Designing a minibinder against a halobacterial DUF6908 protein

An asparagine sat in a loop of the target, a DUF6908 domain-containing protein from Halobacteria, with an amide able both to donate and to accept hydrogen bonds. The rest of the site comprised loop residues and strands bearing acidic, aromatic and aliphatic side chains. Facing it was a helical minibinder of 89 residues. All structures and binding effects described here were computed, and none was measured.

Target sequence: MNVVREILRAMNIESIDELDINDPVTITVQGYDDLTIERIADCQVSVAHHYVQRGDLMCDPEVVFAIDDDQWIPIEYTQHPLVHKYDKTGLDIDAFLKRWNTNLRNQGFLRAARNNCNRSE

Starting binder sequence: SEELERILSILREYSSELRKFYNPIMDEVQDLEDEIKKLKEKGDDDDEIAELEEEIAKLQKIAFILREIIGKGFFIRFLIKEELKKLAQ

Co-folded model of the target and the binder:
Amino acid sequence: MNVVREILRAMNIESIDELDINDPVTITVQGYDDLTIERIADCQVSVAHHYVQRGDLMCDPEVVFAIDDDQWIPIEYTQHPLVHKYDKTGLDIDAFLKRWNTNLRNQGFLRAARNNCNRSE
Amino acid sequence: SEELERILSILREYSSELRKFYNPIMDEVQDLEDEIKKLKEKGDDDDEIAELEEEIAKLQKIAFILREIIGKGFFIRFLIKEELKKLAQ
């Protein structure tokens, strides 16, 4: 997911070590669910779209990446309400990630990160 | 407000501590699933496979509860951050 790294770089974040744990970066593009990038453990990053349904915060999707020597390995996938997959050696979702990467770029999330006052985060 | 920022900090620590339980549980589930695959490839004891499947089910219940707690914690932190944005005019 190269677009996520480009978003973080646009916000002057070159490494996940610069992110505080459980303090997410949120990118908003009108017409789309917010994109959240969050360091959730020393070597784990969550990338997710969230929406609110009946007073609950839902994700569609959330992917947790284990960061191993600058490689982002997808280890957990969640799509509320009932989809959850986990594989510590890597989920076989490369086609989905490639499509999601293209969609995020086309939807303007990288442009929003470059132009957004959220850069102060 | 300073109070909301302190609450947010506490909730971040809470989520971090819960993940210290969650991650090893999911790793154990996967190790047990791998053991079941090995036993099935050998044509081994259905009773042992059933015992491992019971243990996986117990761990998956705990993992589900932890995912729910962590998810609600994230949502509460989201609501606090939205309120802080309103106050920071």

Each candidate carried one or two replacements in the binder and was compared with the baseline, the best design up to that point.

Candidate 1. Replacing R with N at position 12, in the first helix, gave a poorer predicted binder. R12 had packed against target N22 and D23, formed a salt bridge with D23 and donated a hydrogen bond to the backbone of N22. The short, neutral asparagine kept only the packing on N22 and a hydrogen bond from its own backbone. A new bond from binder S16 to target N22 and new packing of binder M26 on target H84 did not compensate. The position probably needed a long, positive side chain to reach the aspartate, and R12 stayed.

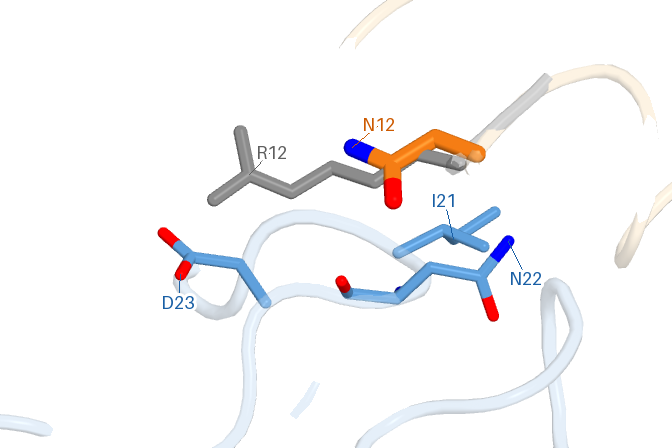
R to N at binder position 12 beside target I21, N22 and D23, with the old side chain in gray, the new one in orange and target residues in blue. These views use one predicted model apiece and draw its polar contacts as dashes; some don't hold up in repeat predictions, and the text doesn't count them.

Candidate 2. The replacement of K by R at position 38, also in the first helix, was predicted to leave the stability of the complex about the same. Neither side chain made a lasting contact with the target, and both carried a positive charge. The baseline kept its lysine.

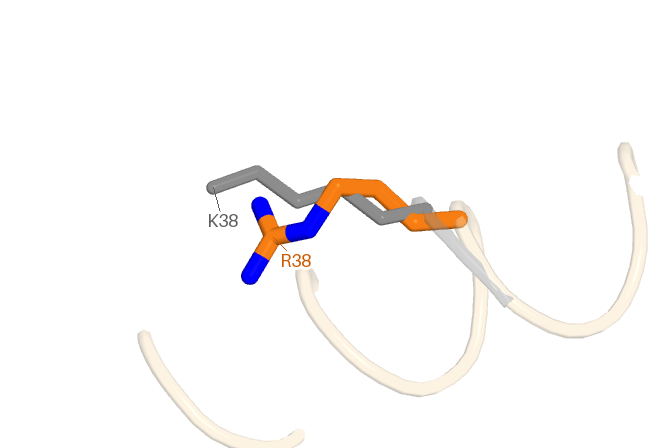
K to R at binder position 38, with no target residue near enough to be drawn.

Candidate 3. With L changed to K at position 79, in the second helix, the design was neither a better nor a poorer predicted binder. Exchanging a hydrophobic side chain for a charged one is a substantial chemical change, but neither engaged the target from this position. L79 was retained.

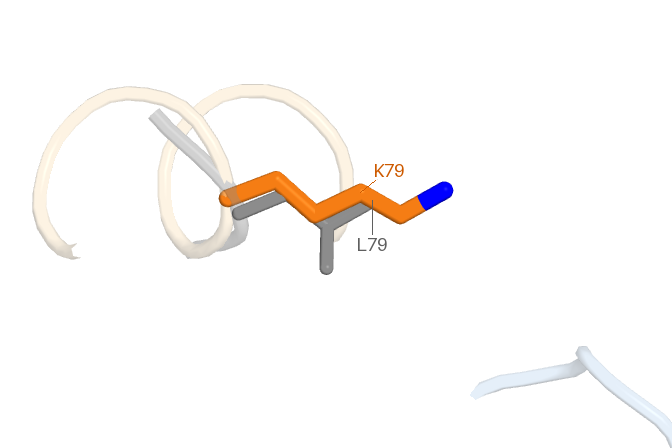
L to K at binder position 79, shown without target residues because none lies close.

Candidate 4. Changing D to M at position 31, in the first helix, had little effect on predicted binding. D31 had formed a salt bridge with target K88, whereas methionine found no consistent partner. Binder D27, one helical turn away, took up a salt bridge with the same lysine, which may explain why the loss was tolerated. The replacement was not carried forward.

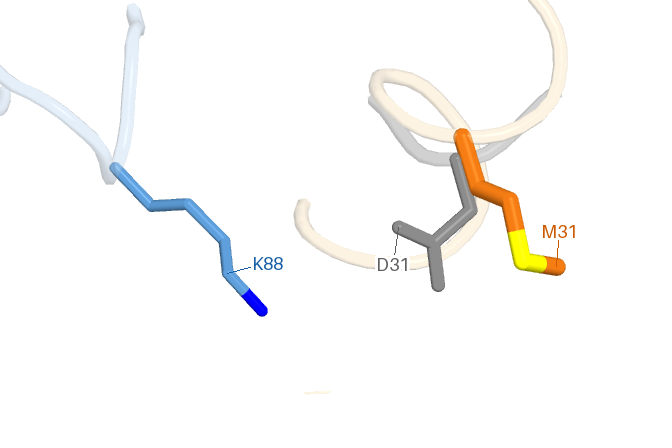
D to M at binder position 31, next to target K88.

Candidate 5. Two replacements in the first helix, R to K at position 12 and S to A at position 15, were together predicted to stabilize the complex. Lysine gave up arginine's hydrogen bond to the backbone of target N22, but preserved the salt bridge with target D23, the packing on both residues and the bond from its own backbone. A15, like the serine before it, only grazed N22. Nearby, binder S16 and R19 gained hydrogen bonds to N22, and R19 gained another to the backbone of target I40. Alanine favors helices more than serine does and may have steadied this segment, although the comparison could not separate the two replacements. This candidate became the baseline.

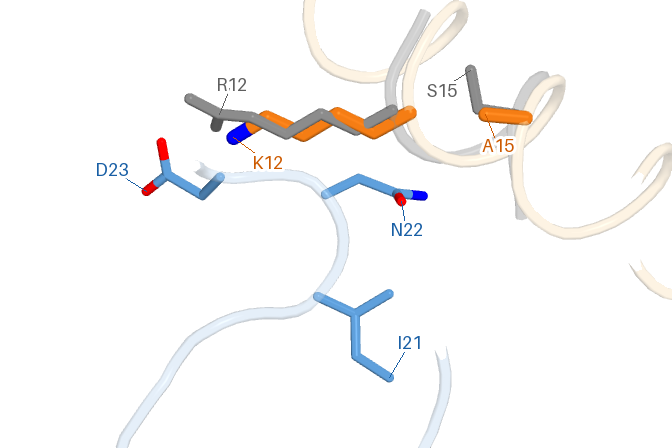
R to K at binder position 12 and S to A at position 15, alongside target I21, N22 and D23.

Candidate 6. Predicted binding held steady when K was changed to V at position 20. Although this first-helix residue directly followed binder R19, neither lysine nor valine was in regular contact with the target. Successive residues in a helix point about 100 degrees apart, so neighbors can have quite different roles. K20 remained.

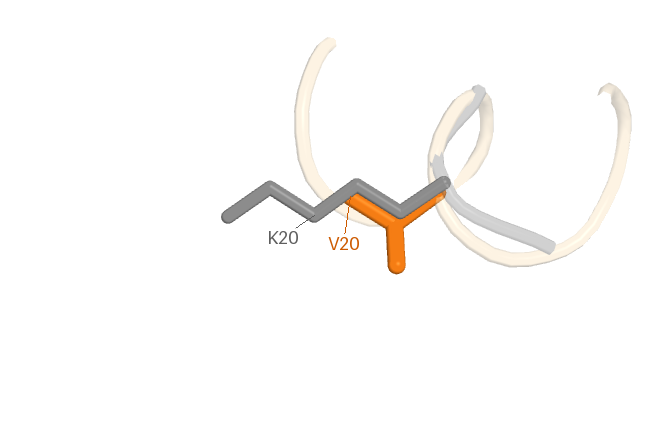
K to V at binder position 20, where the target is too distant to appear.

Candidate 7. A better predicted binder came from replacing N with Y at position 23, in the first helix. The asparagine had only brushed target Q44 and Y86. Tyrosine packed against target E76 and Y86 and formed a hydrogen bond with E76, while binder F75 lost its packing on target V52. The gain plausibly came from a ring large enough to reach the strands, tipped with a hydroxyl suited to the glutamate. Y23 joined K12 and A15 in the new baseline.

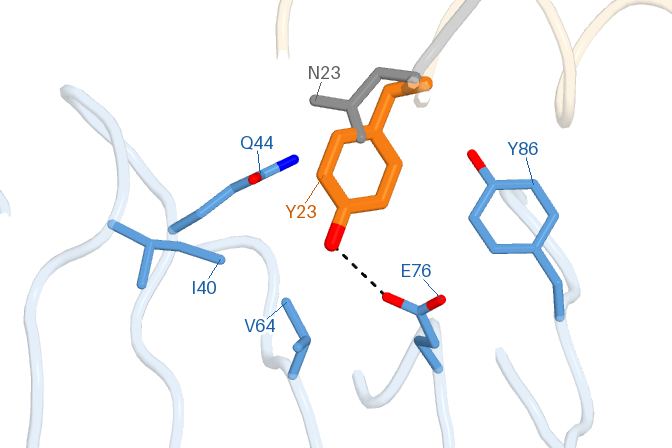
N to Y at binder position 23, among target I40, Q44, V64, E76 and Y86.

Candidate 8. Replacing F with L at position 75, in the second helix, yielded a comparable predicted binder. The phenylalanine had rested on target G55, D56 and L57, and leucine kept the contacts with D56 and L57. A smaller hydrophobic side chain apparently covered enough of this patch. With no advantage to leucine, F75 stayed.

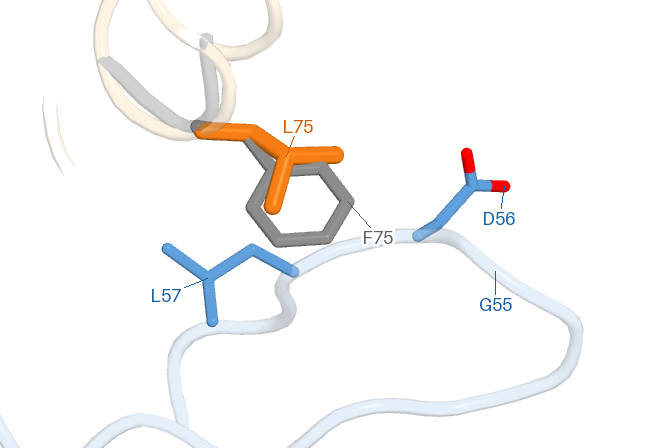
F to L at binder position 75, facing target G55, D56 and L57.

Candidate 9. The change from K to A at position 42 was predicted neither to stabilize nor to destabilize the complex. This first-helix position had no persistent contact with the target in either form, so removing the charge broke no interaction there. The baseline was unchanged.

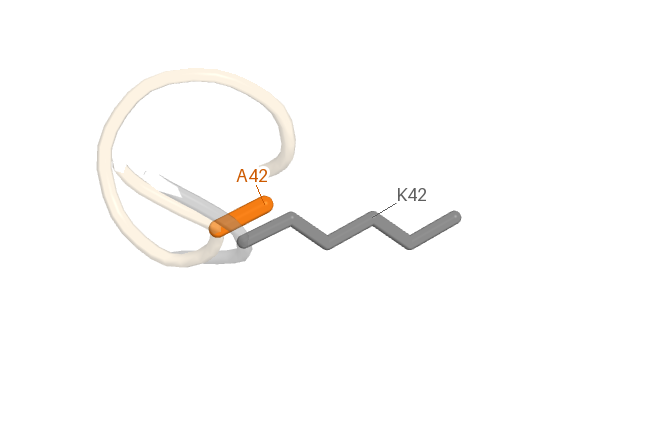
K to A at binder position 42, with no target residue in the vicinity.

Candidate 10. Shortening I to A at position 10, early in the first helix, left predicted binding much as it was. Neither residue engaged the target. In the other helix, binder F74 picked up packing against target T36, without evident benefit. I10 was kept.

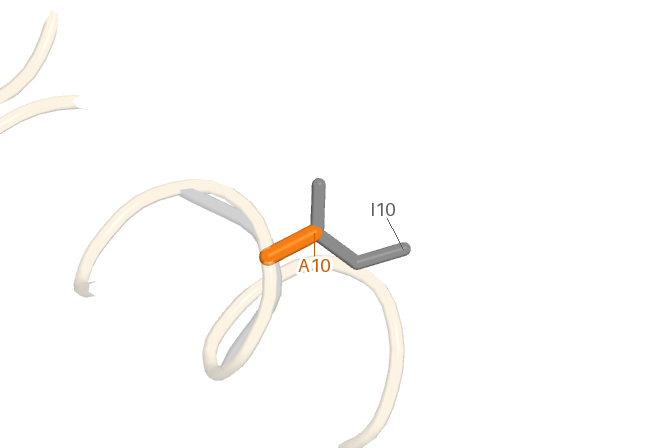
I to A at binder position 10, too far from the target for any of its residues to be drawn.

Candidate 11. Combining Q to R at position 30 with R to Y at position 67 was predicted to destabilize the complex. In the first helix, Q30 had packed on target D87 and K88, with hydrogen bonds to D87 and the backbone of K88. Arginine made a salt bridge with D87, but otherwise shifted to target Y86, packing on it and bonding to its backbone. In the second helix, Y67 packed on and hydrogen-bonded to target H80, whereas R67 had lain against target H84.

Binder D27 and D31 also lost their contacts with target K88, and binder Y22 lost its packing on target E76. A positive charge introduced beside K88 may have disturbed that region, but either replacement could have been responsible. Both were discarded.

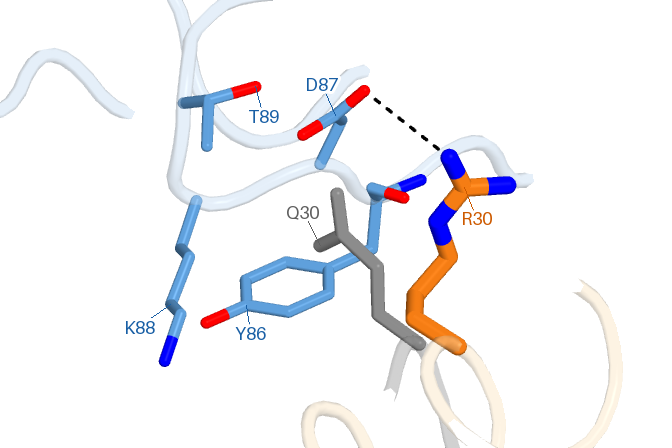
Q to R at binder position 30, near target Y86, D87, K88 and T89.

Candidate 12. Exchanging F for T at position 74, in the second helix, produced an equivalent predicted binder. The ring had packed on target P24, E38, H50 and L57, whereas the small threonine made only glancing contact with L57. Binder F78 now packed on P24 and H50, and binder F75 reached target V52. These neighboring rings seem to have made up for the missing one, so the result did not show that the patch could be left bare. F74 remained in the baseline.

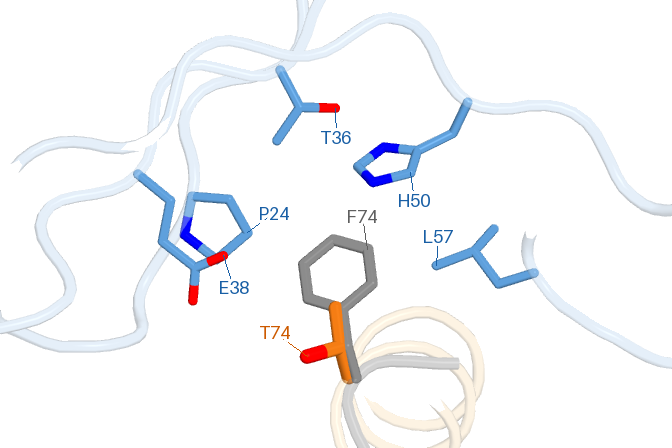
F to T at binder position 74, opposite target P24, T36, E38, H50 and L57.

Candidate 13. Reverting K to R at position 12 made no appreciable difference to the predicted stability of the complex. Arginine recovered its hydrogen bond to the backbone of target N22 and kept the salt bridge with target D23. Either long, positive side chain thus appeared to serve, unlike asparagine. This suggested that A15 had contributed to the gain in candidate 5, although the baseline had since acquired Y23. K12 was retained.

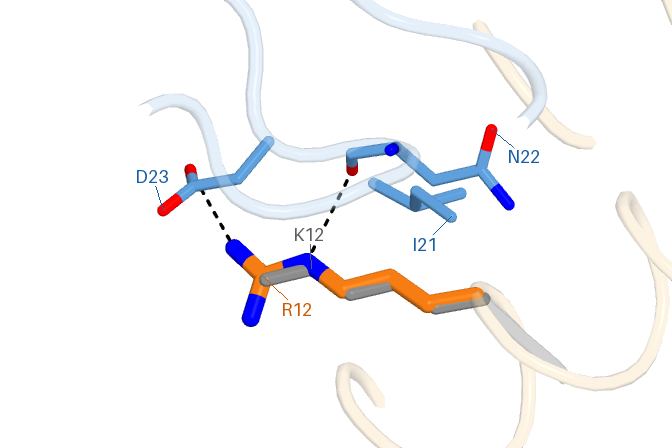
K to R at binder position 12, beside target I21, N22 and D23.

Candidate 14. The design bearing R to F at position 19 and M to L at position 26, both in the first helix, was a poorer predicted binder. F19 still packed on target I40 but could not supply arginine's hydrogen bond to target N22. L26 kept methionine's packing on target Y86 and added target H84, which binder R67 no longer touched. Binder K12 and S16 lost their existing hydrogen bonds to N22, though S16 formed another through its backbone and A15 packed closer. Disruption around N22 was a plausible cause, but the effect of L26 was not isolated. Neither replacement was kept.

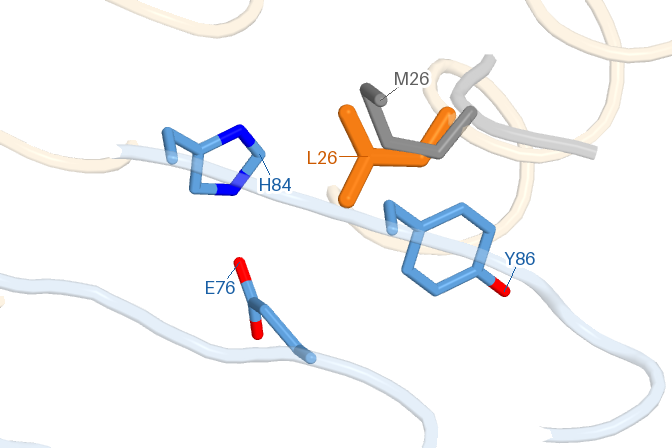
M to L at binder position 26, near target E76, H84 and Y86.

Candidate 15. On its own, R to M at position 19 was predicted to destabilize the complex severely. Methionine made no hydrogen bond to target N22 and scarcely reached target I40, so both of the arginine's roles lapsed. Binder S16 also lost its bond to N22. Binder Y23 gained packing on target I40 and Q44, and binder R67 left target H84 for a salt bridge with target E62, but these did not offset the loss. Arginine probably suited this position because it combined a long nonpolar stem with a hydrogen-bonding tip. R19 stayed.

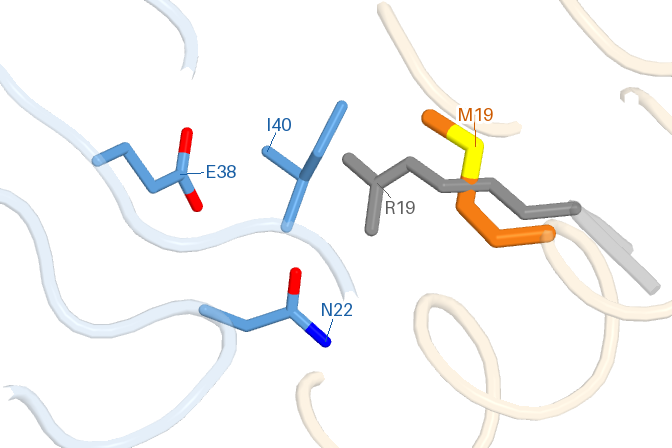
R to M at binder position 19, with target N22, E38 and I40.

Candidate 16. Making two replacements, S to Y at position 16 and R to Y at position 77, resulted in a poorer predicted binder. In the first helix, S16 had hydrogen-bonded to target N22, whereas Y16 packed on target I21. In the second, R77 had bonded to the backbone of N22 and formed a salt bridge with target E38, whereas Y77 only packed on target P24. Binder K12 and R19 lost their hydrogen bonds to N22 as well, and binder F74 lost contact with E38. Aromatic packing seemed an inadequate substitute for this polar network, though the share of each tyrosine was unknown. Both were dropped.

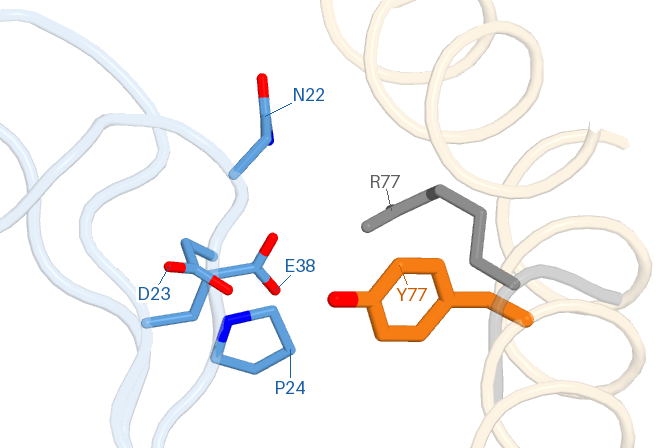
R to Y at binder position 77, near target N22, D23, P24 and E38.

Candidate 17. When R was changed to H at position 19 and D to L at position 27, the complex was predicted to be less stable. H19 packed on target I40 but made no hydrogen bond to target N22, and binder K12 and S16 lost theirs too. Further along the first helix, L27 still packed on target K88 but lacked aspartate's hydrogen bond to target Y86. Either loss could have mattered. Phenylalanine, methionine and histidine had all failed to bond to N22 from position 19. The rings, each tested with a second replacement, had kept the packing on I40, perhaps explaining why those candidates fared less poorly. The baseline stood.

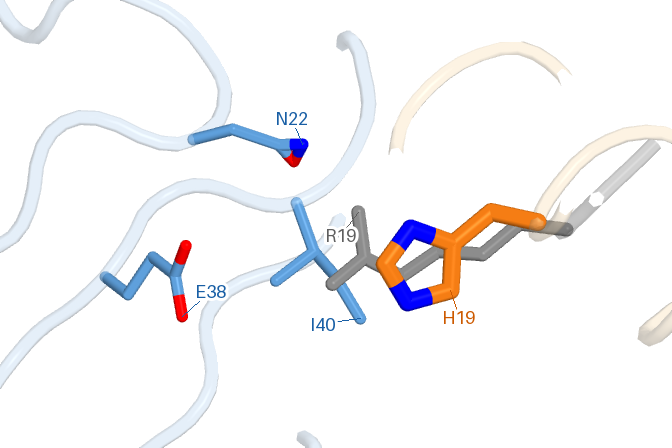
R to H at binder position 19, facing target N22, E38 and I40.

The best design overall was candidate 7, which carried R to K at position 12, S to A at position 15 and N to Y at position 23. It was a far better predicted binder than the starting design, and its interface was modelled with confidence.

Final binder sequence: SEELERILSILKEYASELRKFYYPIMDEVQDLEDEIKKLKEKGDDDDEIAELEEEIAKLQKIAFILREIIGKGFFIRFLIKEELKKLAQ

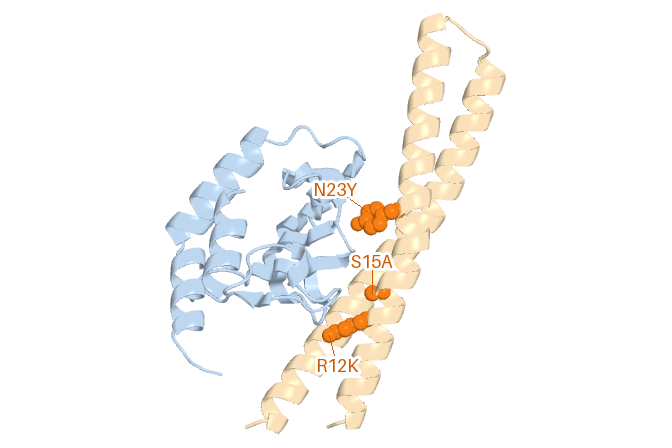
The whole final complex, with the target in pale blue, the binder in pale orange and the side chains that differ from the start as orange spheres.

The predictions favored a polar network around the target's N22 loop. This meant lysine or arginine at binder position 12 to pair with target D23, and arginine at 19 to bond to N22 while packing on target I40. The best design also had a small serine at 16, a helix-favoring alanine at 15 and arginine at 77 to link the loop with target E38. Binder K81, never varied, made another salt bridge with D23.

On the strands, the predictions favored tyrosine at binder position 23, reaching target E76 and Y86 beside the unvaried binder Y22. Binder D27 and Q30 supplied polar partners for target Y86, D87 and K88, while the salt bridge from binder D31 appeared replaceable. Hydrophobic side chains at binder positions 74 and 75 covered the patch around target L57, and either could be made smaller individually. Replacements at binder positions 10, 20, 38, 42 and 79 offered nothing.

The clearest changes to avoid were the loss of arginine at binder position 19 and a short, neutral residue at 12. Tyrosines at 16 and 77, and arginine at 30 with tyrosine at 67, were disfavored as pairs. Overall, the predictions favored adding aromatic contact near target E76 and Y86 while preserving the hydrogen bonds and salt bridges around target N22 and D23.